# A nanobody against an Alishewanella polyketide cyclase/dehydrase

The starting design was a 116-residue nanobody (VHH), modelled against a polyketide cyclase/dehydrase from Alishewanella with all three CDRs and part of its framework touching the target.

Target sequence: MPLVNYRVKVHASANKLWDMMLDKMRRPDKYVPGIVRVAILREHSANCIEREMETAQGKVIRELIVAEPLTLTVIFKSYQDEVYSGFVTNTIFEEDDGVYLDYTLNWTLKPGKSAAQPDSFWQETIKNAVLHAKQLAES

Starting nanobody: EVQLVESGGGLVQPGRSLTLSCAASGFTVSDNNMGWYRQAPGKQRELVAAIIGGGTYYADSVKGRFTISRDNAKNSIYLQMNSLRPEDTALYYCAAGAFLYPFDYWGQGTQVTVSS

Modelled complex:
Amino acid sequence: MPLVNYRVKVHASANKLWDMMLDKMRRPDKYVPGIVRVAILREHSANCIEREMETAQGKVIRELIVAEPLTLTVIFKSYQDEVYSGFVTNTIFEEDDGVYLDYTLNWTLKPGKSAAQPDSFWQETIKNAVLHAKQLAES
Amino acid sequence: EVQLVESGGGLVQPGRSLTLSCAASGFTVSDNNMGWYRQAPGKQRELVAAIIGGGTYYADSVKGRFTISRDNAKNSIYLQMNSLRPEDTALYYCAAGAFLYPFDYWGQGTQVTVSS
């Protein structure tokens, strides 16, 4: 049952980072390597969509995504995953000493399913995802 | 067509080394999480080693003995297995997955047998 997060200081404005997060919500192919096709299946509002992506391996991933500008948070819920239920958040924190980006993954195994990866795999995954976003924001 | 083709398995004595290779086609290894799993008879498949973005993961049982590597020019990954033990006997699978997502594509596997 992975509950993992990673938080890092980003040397970019909160507005720049937020604009990137909104762009990634609609165009993950620009930010996430290995994504070869993107479609918006439904637009509930400007800040709430159902998105489909296809990986180079042919896996189709569908997520309900909500962006909340008052909390500077984007939440992702996969709604057709066969193994896990839960969410991922991307949150910007404005602190006295700068801007921070946090990714948090909170998943639970579905009944009768087993994990193919240990929690430490997901910790490494989240760490590298945040560091990649930091790199793009600072370039 | 997406394909993962493993090679390099075999029968070896304890303490010896093997290098496994996995050639990918239909996608770029540097744009994906890549890993090696193994499955011994009667056991569940376990993640042995992975390249996850810019980082690596190793199972505790192989840390210090196994090394995963990537050759982008050959679109391949490798598993260097040193100091092999009988408990390393398993069918070894190459796996791929998109960043932030589980491994979801698998090769056919290559058998490694460590026996005196």

Numbering runs sequentially along each chain, without an antibody scheme. CDR1 lay beside the target loops bearing P33, G34 and Q57, while CDR2 set I52 against the target helix around F121 and T125. CDR3 reached across these surfaces and laid Y101 on the target's strands. All structures were computed, and every verdict on binding came from a predicted score for the interface, not from measurement.

## CDR3 and the neighbouring loops

The first mutant, P to M at position 102 in CDR3, ranked far lower than the starting design. The proline had rested against target W122, and with methionine the nanobody could not be placed reliably. A long, flexible side chain may have fitted poorly there, or altered the shape of the loop.

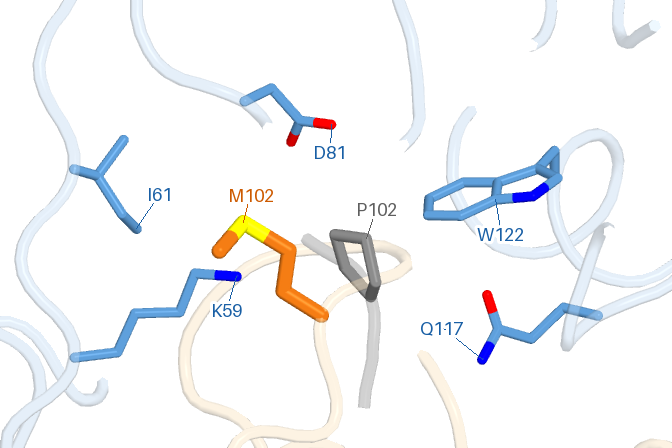
P to M at position 102, overlaid on the earlier pose near target Q117 and W122, with the old side chain gray, the new one orange and target residues blue. The close-ups each come from a single predicted structure, whose polar contacts are dashed; the text counts only contacts that most of the models share.

F to Y at position 99, also in CDR3, was predicted to be tolerated, with no real change in rank. Both rings lay against target P33, so the added hydroxyl seemed to offer little. Binder F103 lost its contact with target Q117, and the substitution was not kept.

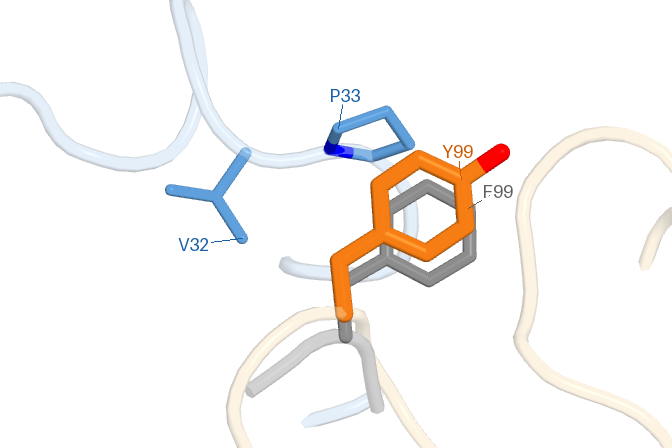
F to Y at position 99, beside target V32 and P33.

Combining G to L at position 26 with Y to N at position 57 made predicted binding much weaker. In CDR1, G26 had only grazed target A56, whereas Y57 in CDR2 had leaned on target P118. The mutant gave no dependable model of the complex. Losing either the aromatic ring or glycine's backbone freedom could have been responsible.

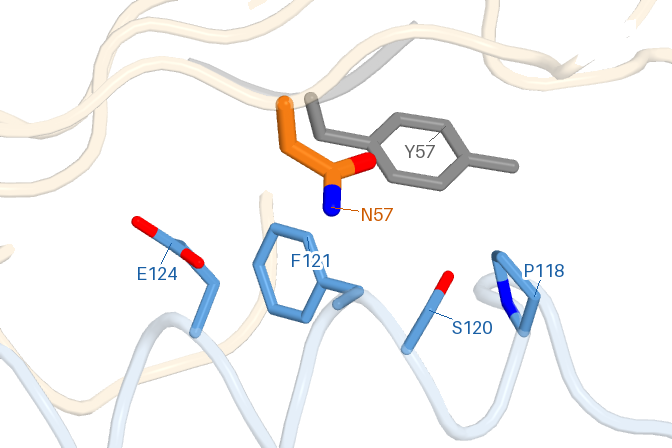
Y to N at position 57, with target P118, S120, F121 and E124.

With F to P at position 99, the design was inferior by the score. The proline touched target V32 in place of P33. It probably could not replace the broad face of an aromatic ring, and it may also have constrained the backbone.

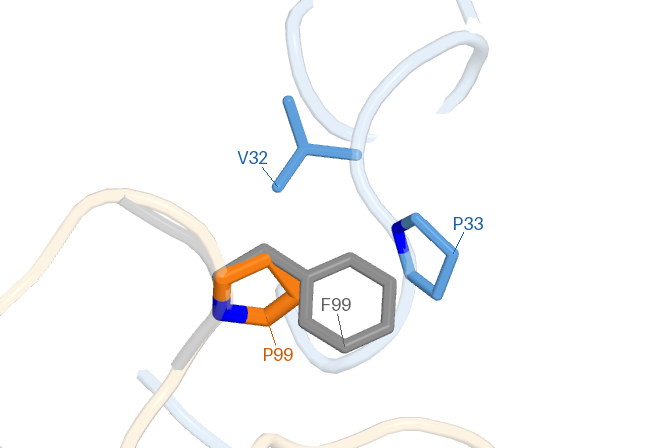
F to P at position 99, near target V32 and P33.

D to E at position 31 in CDR1 left predicted affinity about unchanged. The backbone hydrogen bond to target G34 survived, although the residue no longer rested on target P33. Elsewhere, binder Y57 reached target F121, and binder F99 formed a backbone hydrogen bond with target P33. These shifts brought no net benefit, so the starting design remained the current lead.

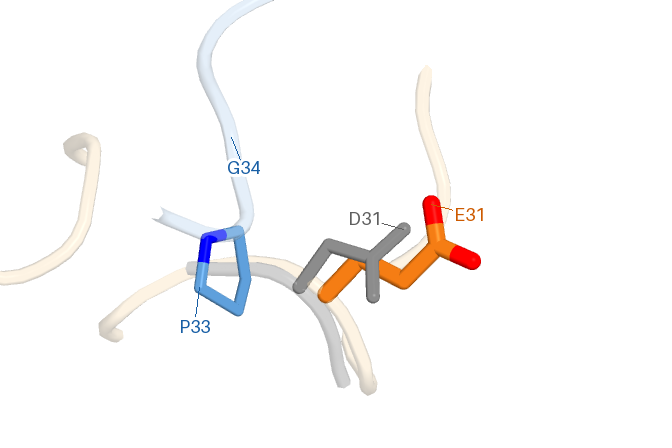
D to E at position 31, beside target P33 and G34.

F to M at position 103 in CDR3 was predicted to be advantageous, and this mutant became the current lead. Phenylalanine had touched target Q117 and F121, while methionine kept only F121. Binder F99 gained a backbone hydrogen bond to target P33, and framework Y37 lost its bond to the backbone of target A116. The contacts did not clearly explain the gain, since the same F99 bond had just appeared without a rise in rank.

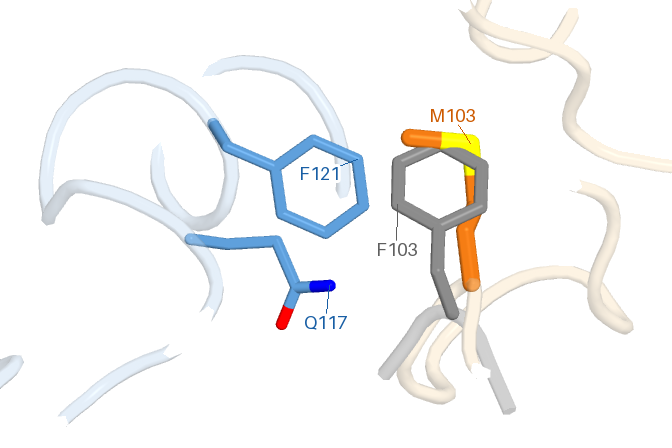
F to M at position 103, with target Q117 and F121.

On this new background, predicted affinity decreased with F to K at position 99. Lysine still touched target P33 but lost the backbone hydrogen bond to it. Among other shifts, binder D31 lost its bond to target G34, and binder A96 and A98 lost contact with target Q57 and G34, respectively. A flexible, charged chain apparently suited this nonpolar patch less well than a ring did.

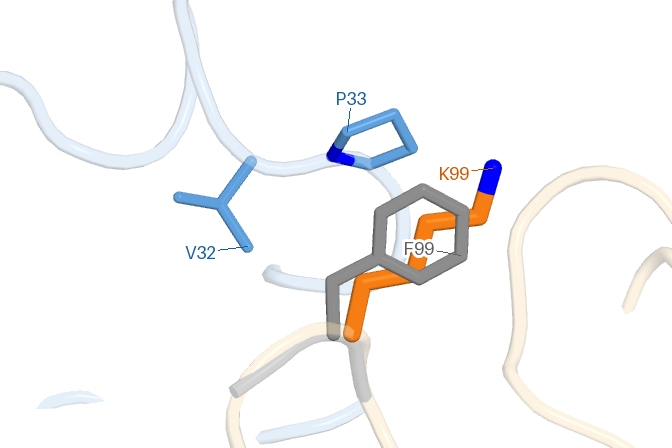
F to K at position 99, near target V32 and P33.

## The target helix and the loops around it

A mutant carrying I to K at position 52 and A to Y at position 96 ranked far below the current lead. Binder I52 had nestled against F121, E124 and T125 of the target helix, with its backbone hydrogen-bonded to target N128, and binder A96 had touched target Q57. No reliable arrangement emerged afterwards. A charge against the helix or crowding at the base of CDR3 were both plausible causes.

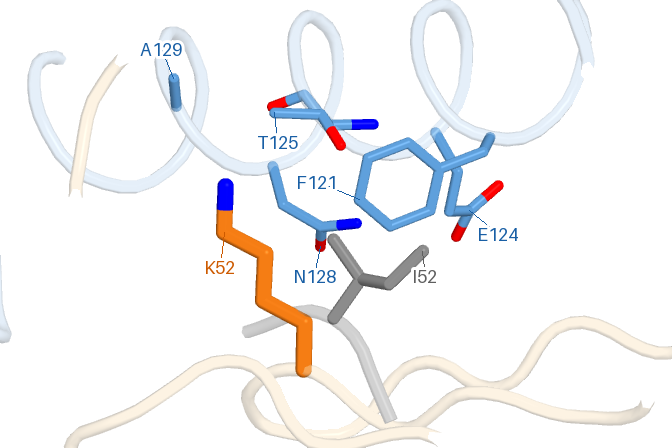
I to K at position 52, overlaid on the earlier pose beside target F121, E124, T125 and N128.

N to Y at position 32, together with Y to W at position 57, made predicted binding stronger, and both were carried forward. In CDR1, N32 had hydrogen-bonded to target Q57. The tyrosine instead lay against target G34, T55 and Q57 and bonded to the backbone of G34 and A56. In CDR2, tryptophan kept the contacts with target P118 and S120, reached F121 and added a hydrogen bond to S120.

The larger aromatics seemed to cover more surface while finding partners for their polar groups, outweighing losses such as the bond from binder D31 to target G34. Neither substitution was tested alone, so the gain belonged to the pair.

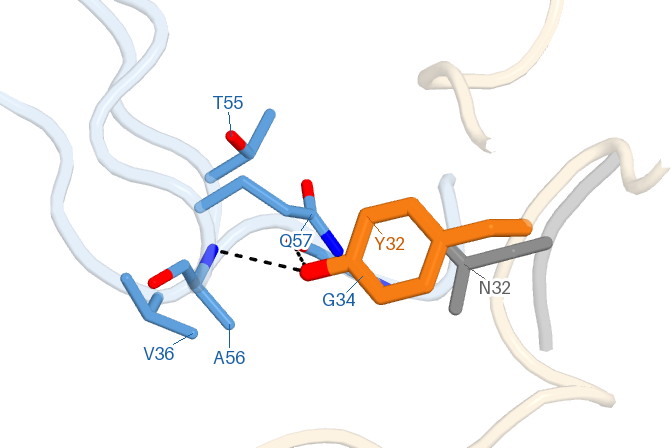
N to Y at position 32, among target G34, T55, A56 and Q57.

The next mutant paired L to G at position 100 with P to D at position 102 and was superior by the score, becoming the current lead. Binder L100 had contacted target T125, I126 and A129, whereas glycine only brushed W122 and T125. Aspartate preserved the proline's contact with target W122 and also met target Q117, forming a hydrogen bond. Elsewhere, the backbone of binder G54 bonded to target N128, and binder M103 left target F121.

A short polar side chain may have suited position 102 where the longer methionine had not, and glycine may have let the loop adjust. Their separate contributions remained unknown.

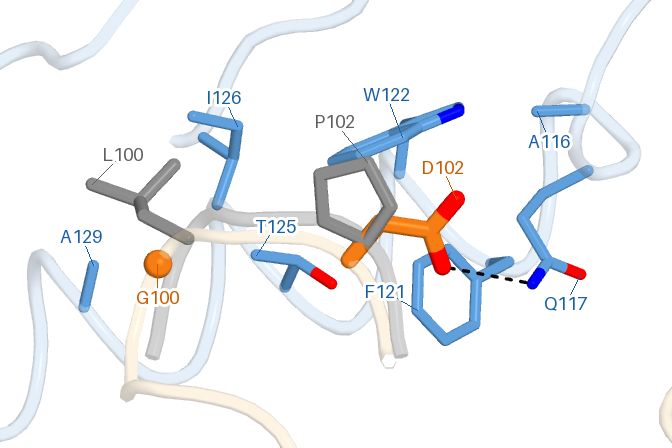
L to G at position 100 and P to D at position 102, with target Q117, W122, T125, I126 and A129.

## The target strands and the flanks of the site

Y to F at position 101 plus Y to H at position 105 was predicted to be severely damaging. Binder Y101 had lain across target M53, I61 and E63 and hydrogen-bonded to E63, while binder Y105 had rested on target Q57. The mutant's placement was too uncertain to interpret. Removing the hydroxyl that could bond to the glutamate was a reasonable suspect, but the smaller ring at 105 could also have mattered.

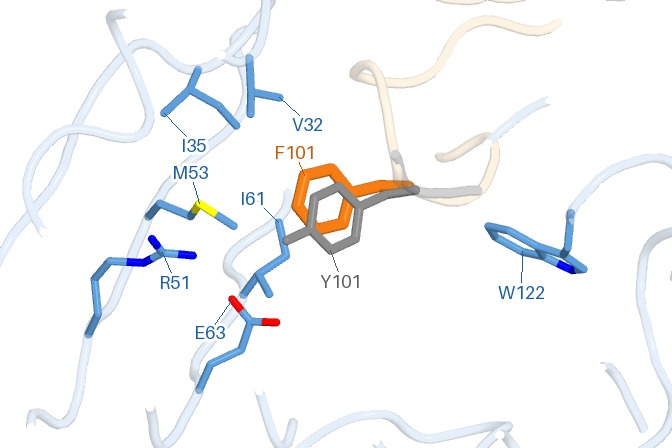
Y to F at position 101, facing target M53, I61 and E63.

Predicted affinity decreased sharply with D to Y at position 31. Both residues touched target P33, and the only contact lost was between binder W57 and target S120. That hardly accounted for so large a drop. Since glutamate had been tolerated earlier, the position may have preferred an acidic side chain to a bulky ring.

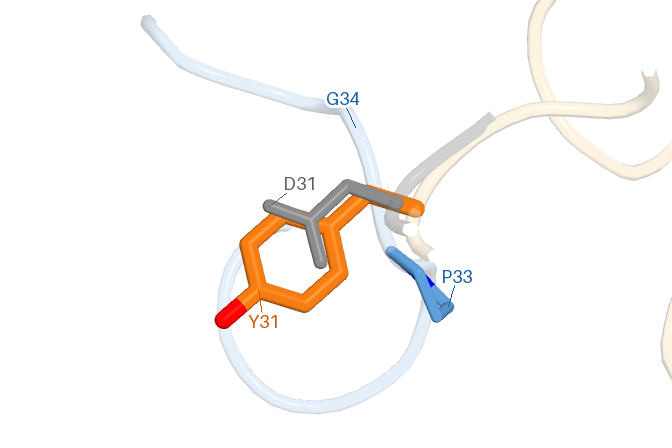
D to Y at position 31, beside target P33 and G34.

W to H at position 57 ranked far lower than the current lead. Tryptophan had spanned target P118, S120 and F121 and bonded to S120, but with histidine no trustworthy complex was obtained. This single substitution suggested that a large aromatic surface mattered here, in keeping with the earlier pairs that included asparagine or tryptophan.

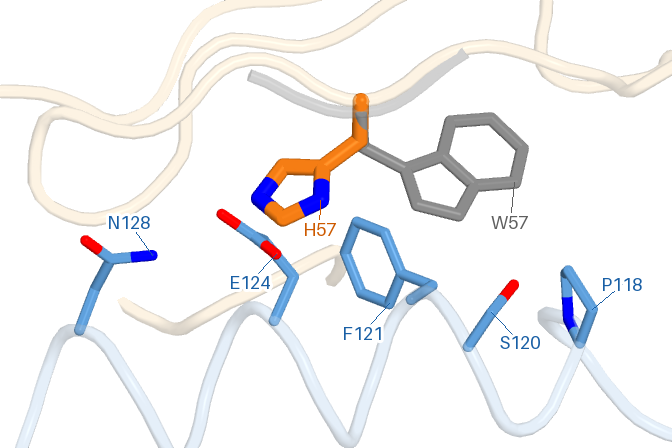
W to H at position 57, overlaid on the earlier pose near target P118, S120 and F121.

When I to V at position 52 accompanied Y to W at position 101, predicted binding was much weaker. The nanobody had no well-defined position on the target. Valine would have offered less surface to the target helix, while tryptophan would have added bulk over target M53 and I61 and removed the hydroxyl near E63. Either could have done the harm.

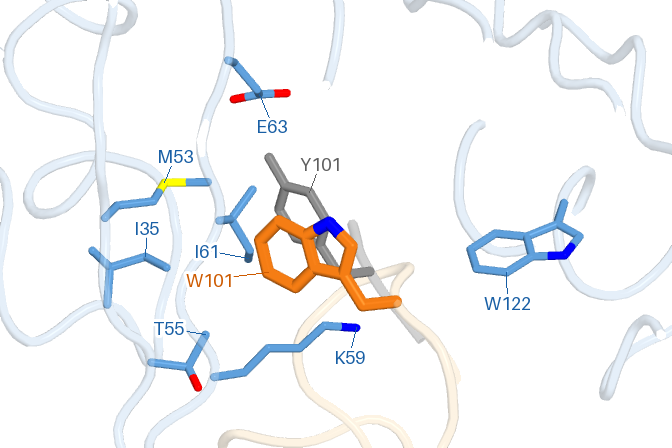
Y to W at position 101, with target M53, I61, E63 and W122.

## Side chains of CDR3 and CDR2

F to W at position 99 ranked about level with the current lead and was not adopted. Phenylalanine had by then touched target V32 and P33, while tryptophan touched P33 and H132. All three aromatics tried here thus maintained the P33 contact, and extra ring size brought no evident reward.

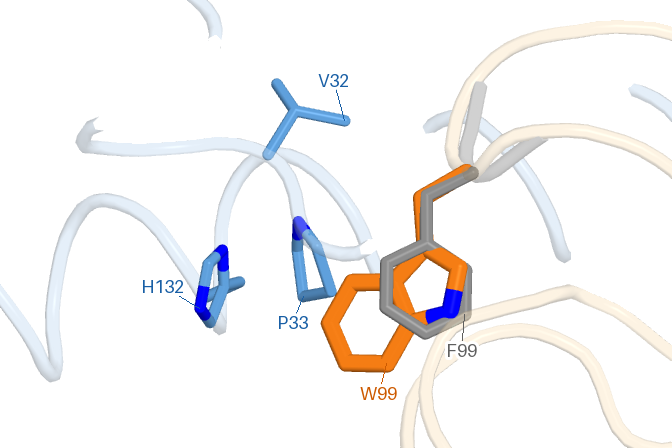
F to W at position 99, near target V32, P33 and H132.

D to N at position 102 was inferior by the score. Asparagine retained the hydrogen bond to target Q117 and the contact with W122, but no longer fitted closely against Q117, while binder M103 regained target F121. Because the two side chains are nearly the same size, the result suggested that aspartate's charge helped, perhaps by making it a better hydrogen-bond acceptor.

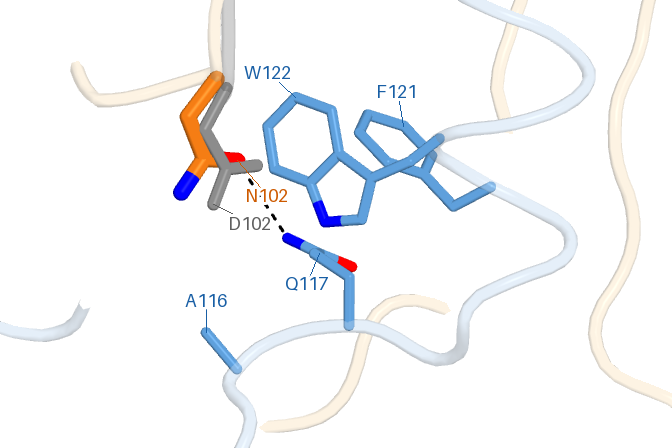
D to N at position 102, with target A116, Q117, F121 and W122.

I to Y at position 52 was predicted to be highly damaging. Isoleucine had fitted against target F121, E124 and T125, and the tyrosine mutant could not be positioned with confidence. This substitution showed that position 52 was sensitive in its own right. A snug site suited to isoleucine's size and nonpolar character would also agree with the lysine and valine pairs.

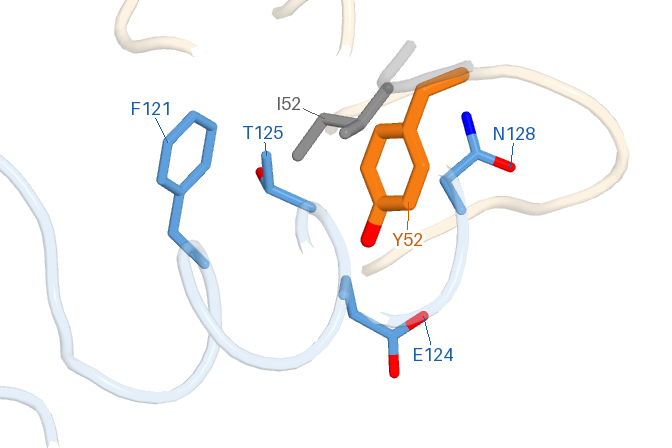
I to Y at position 52, against target F121, E124, T125 and N128.

## The whole interface

The best design overall carried N to Y at position 32, Y to W at position 57, L to G at position 100, P to D at position 102 and F to M at position 103. It ranked far higher than the starting design, and its interface was predicted with confidence.

Final nanobody: EVQLVESGGGLVQPGRSLTLSCAASGFTVSDYNMGWYRQAPGKQRELVAAIIGGGTWYADSVKGRFTISRDNAKNSIYLQMNSLRPEDTALYYCAAGAFGYDMDYWGQGTQVTVSS

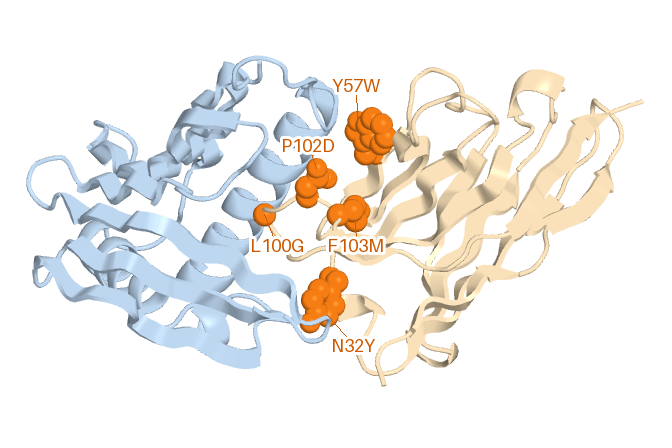
The final complex, with the target pale blue, the binder pale orange and the side chains that differ from the start as orange spheres.

The predictions favored a binder that engaged the target's helix, strands and loops together. In CDR2, this meant isoleucine at 52 against the helix and tryptophan at 57 across target P118, S120 and F121. In CDR1, it meant an acidic residue at 31 and tyrosine at 32, which bonded to the target backbone but was tested only alongside W57. In CDR3, the preferences were an aromatic ring at 99 against target P33 and aspartate at 102 beside target Q117 and W122. Tyrosine at 101, bonded to target E63, looked worth preserving, though that evidence came only from paired substitutions. Methionine was preferred to phenylalanine at 103, and a large side chain at 100 was dispensable when D102 was present.

The predictions disfavored tyrosine at binder positions 31 or 52, histidine at 57, proline or lysine at 99, and methionine or asparagine at 102. Bulk alone was no guide: the larger rings that were retained both covered more of the target and made hydrogen bonds to it.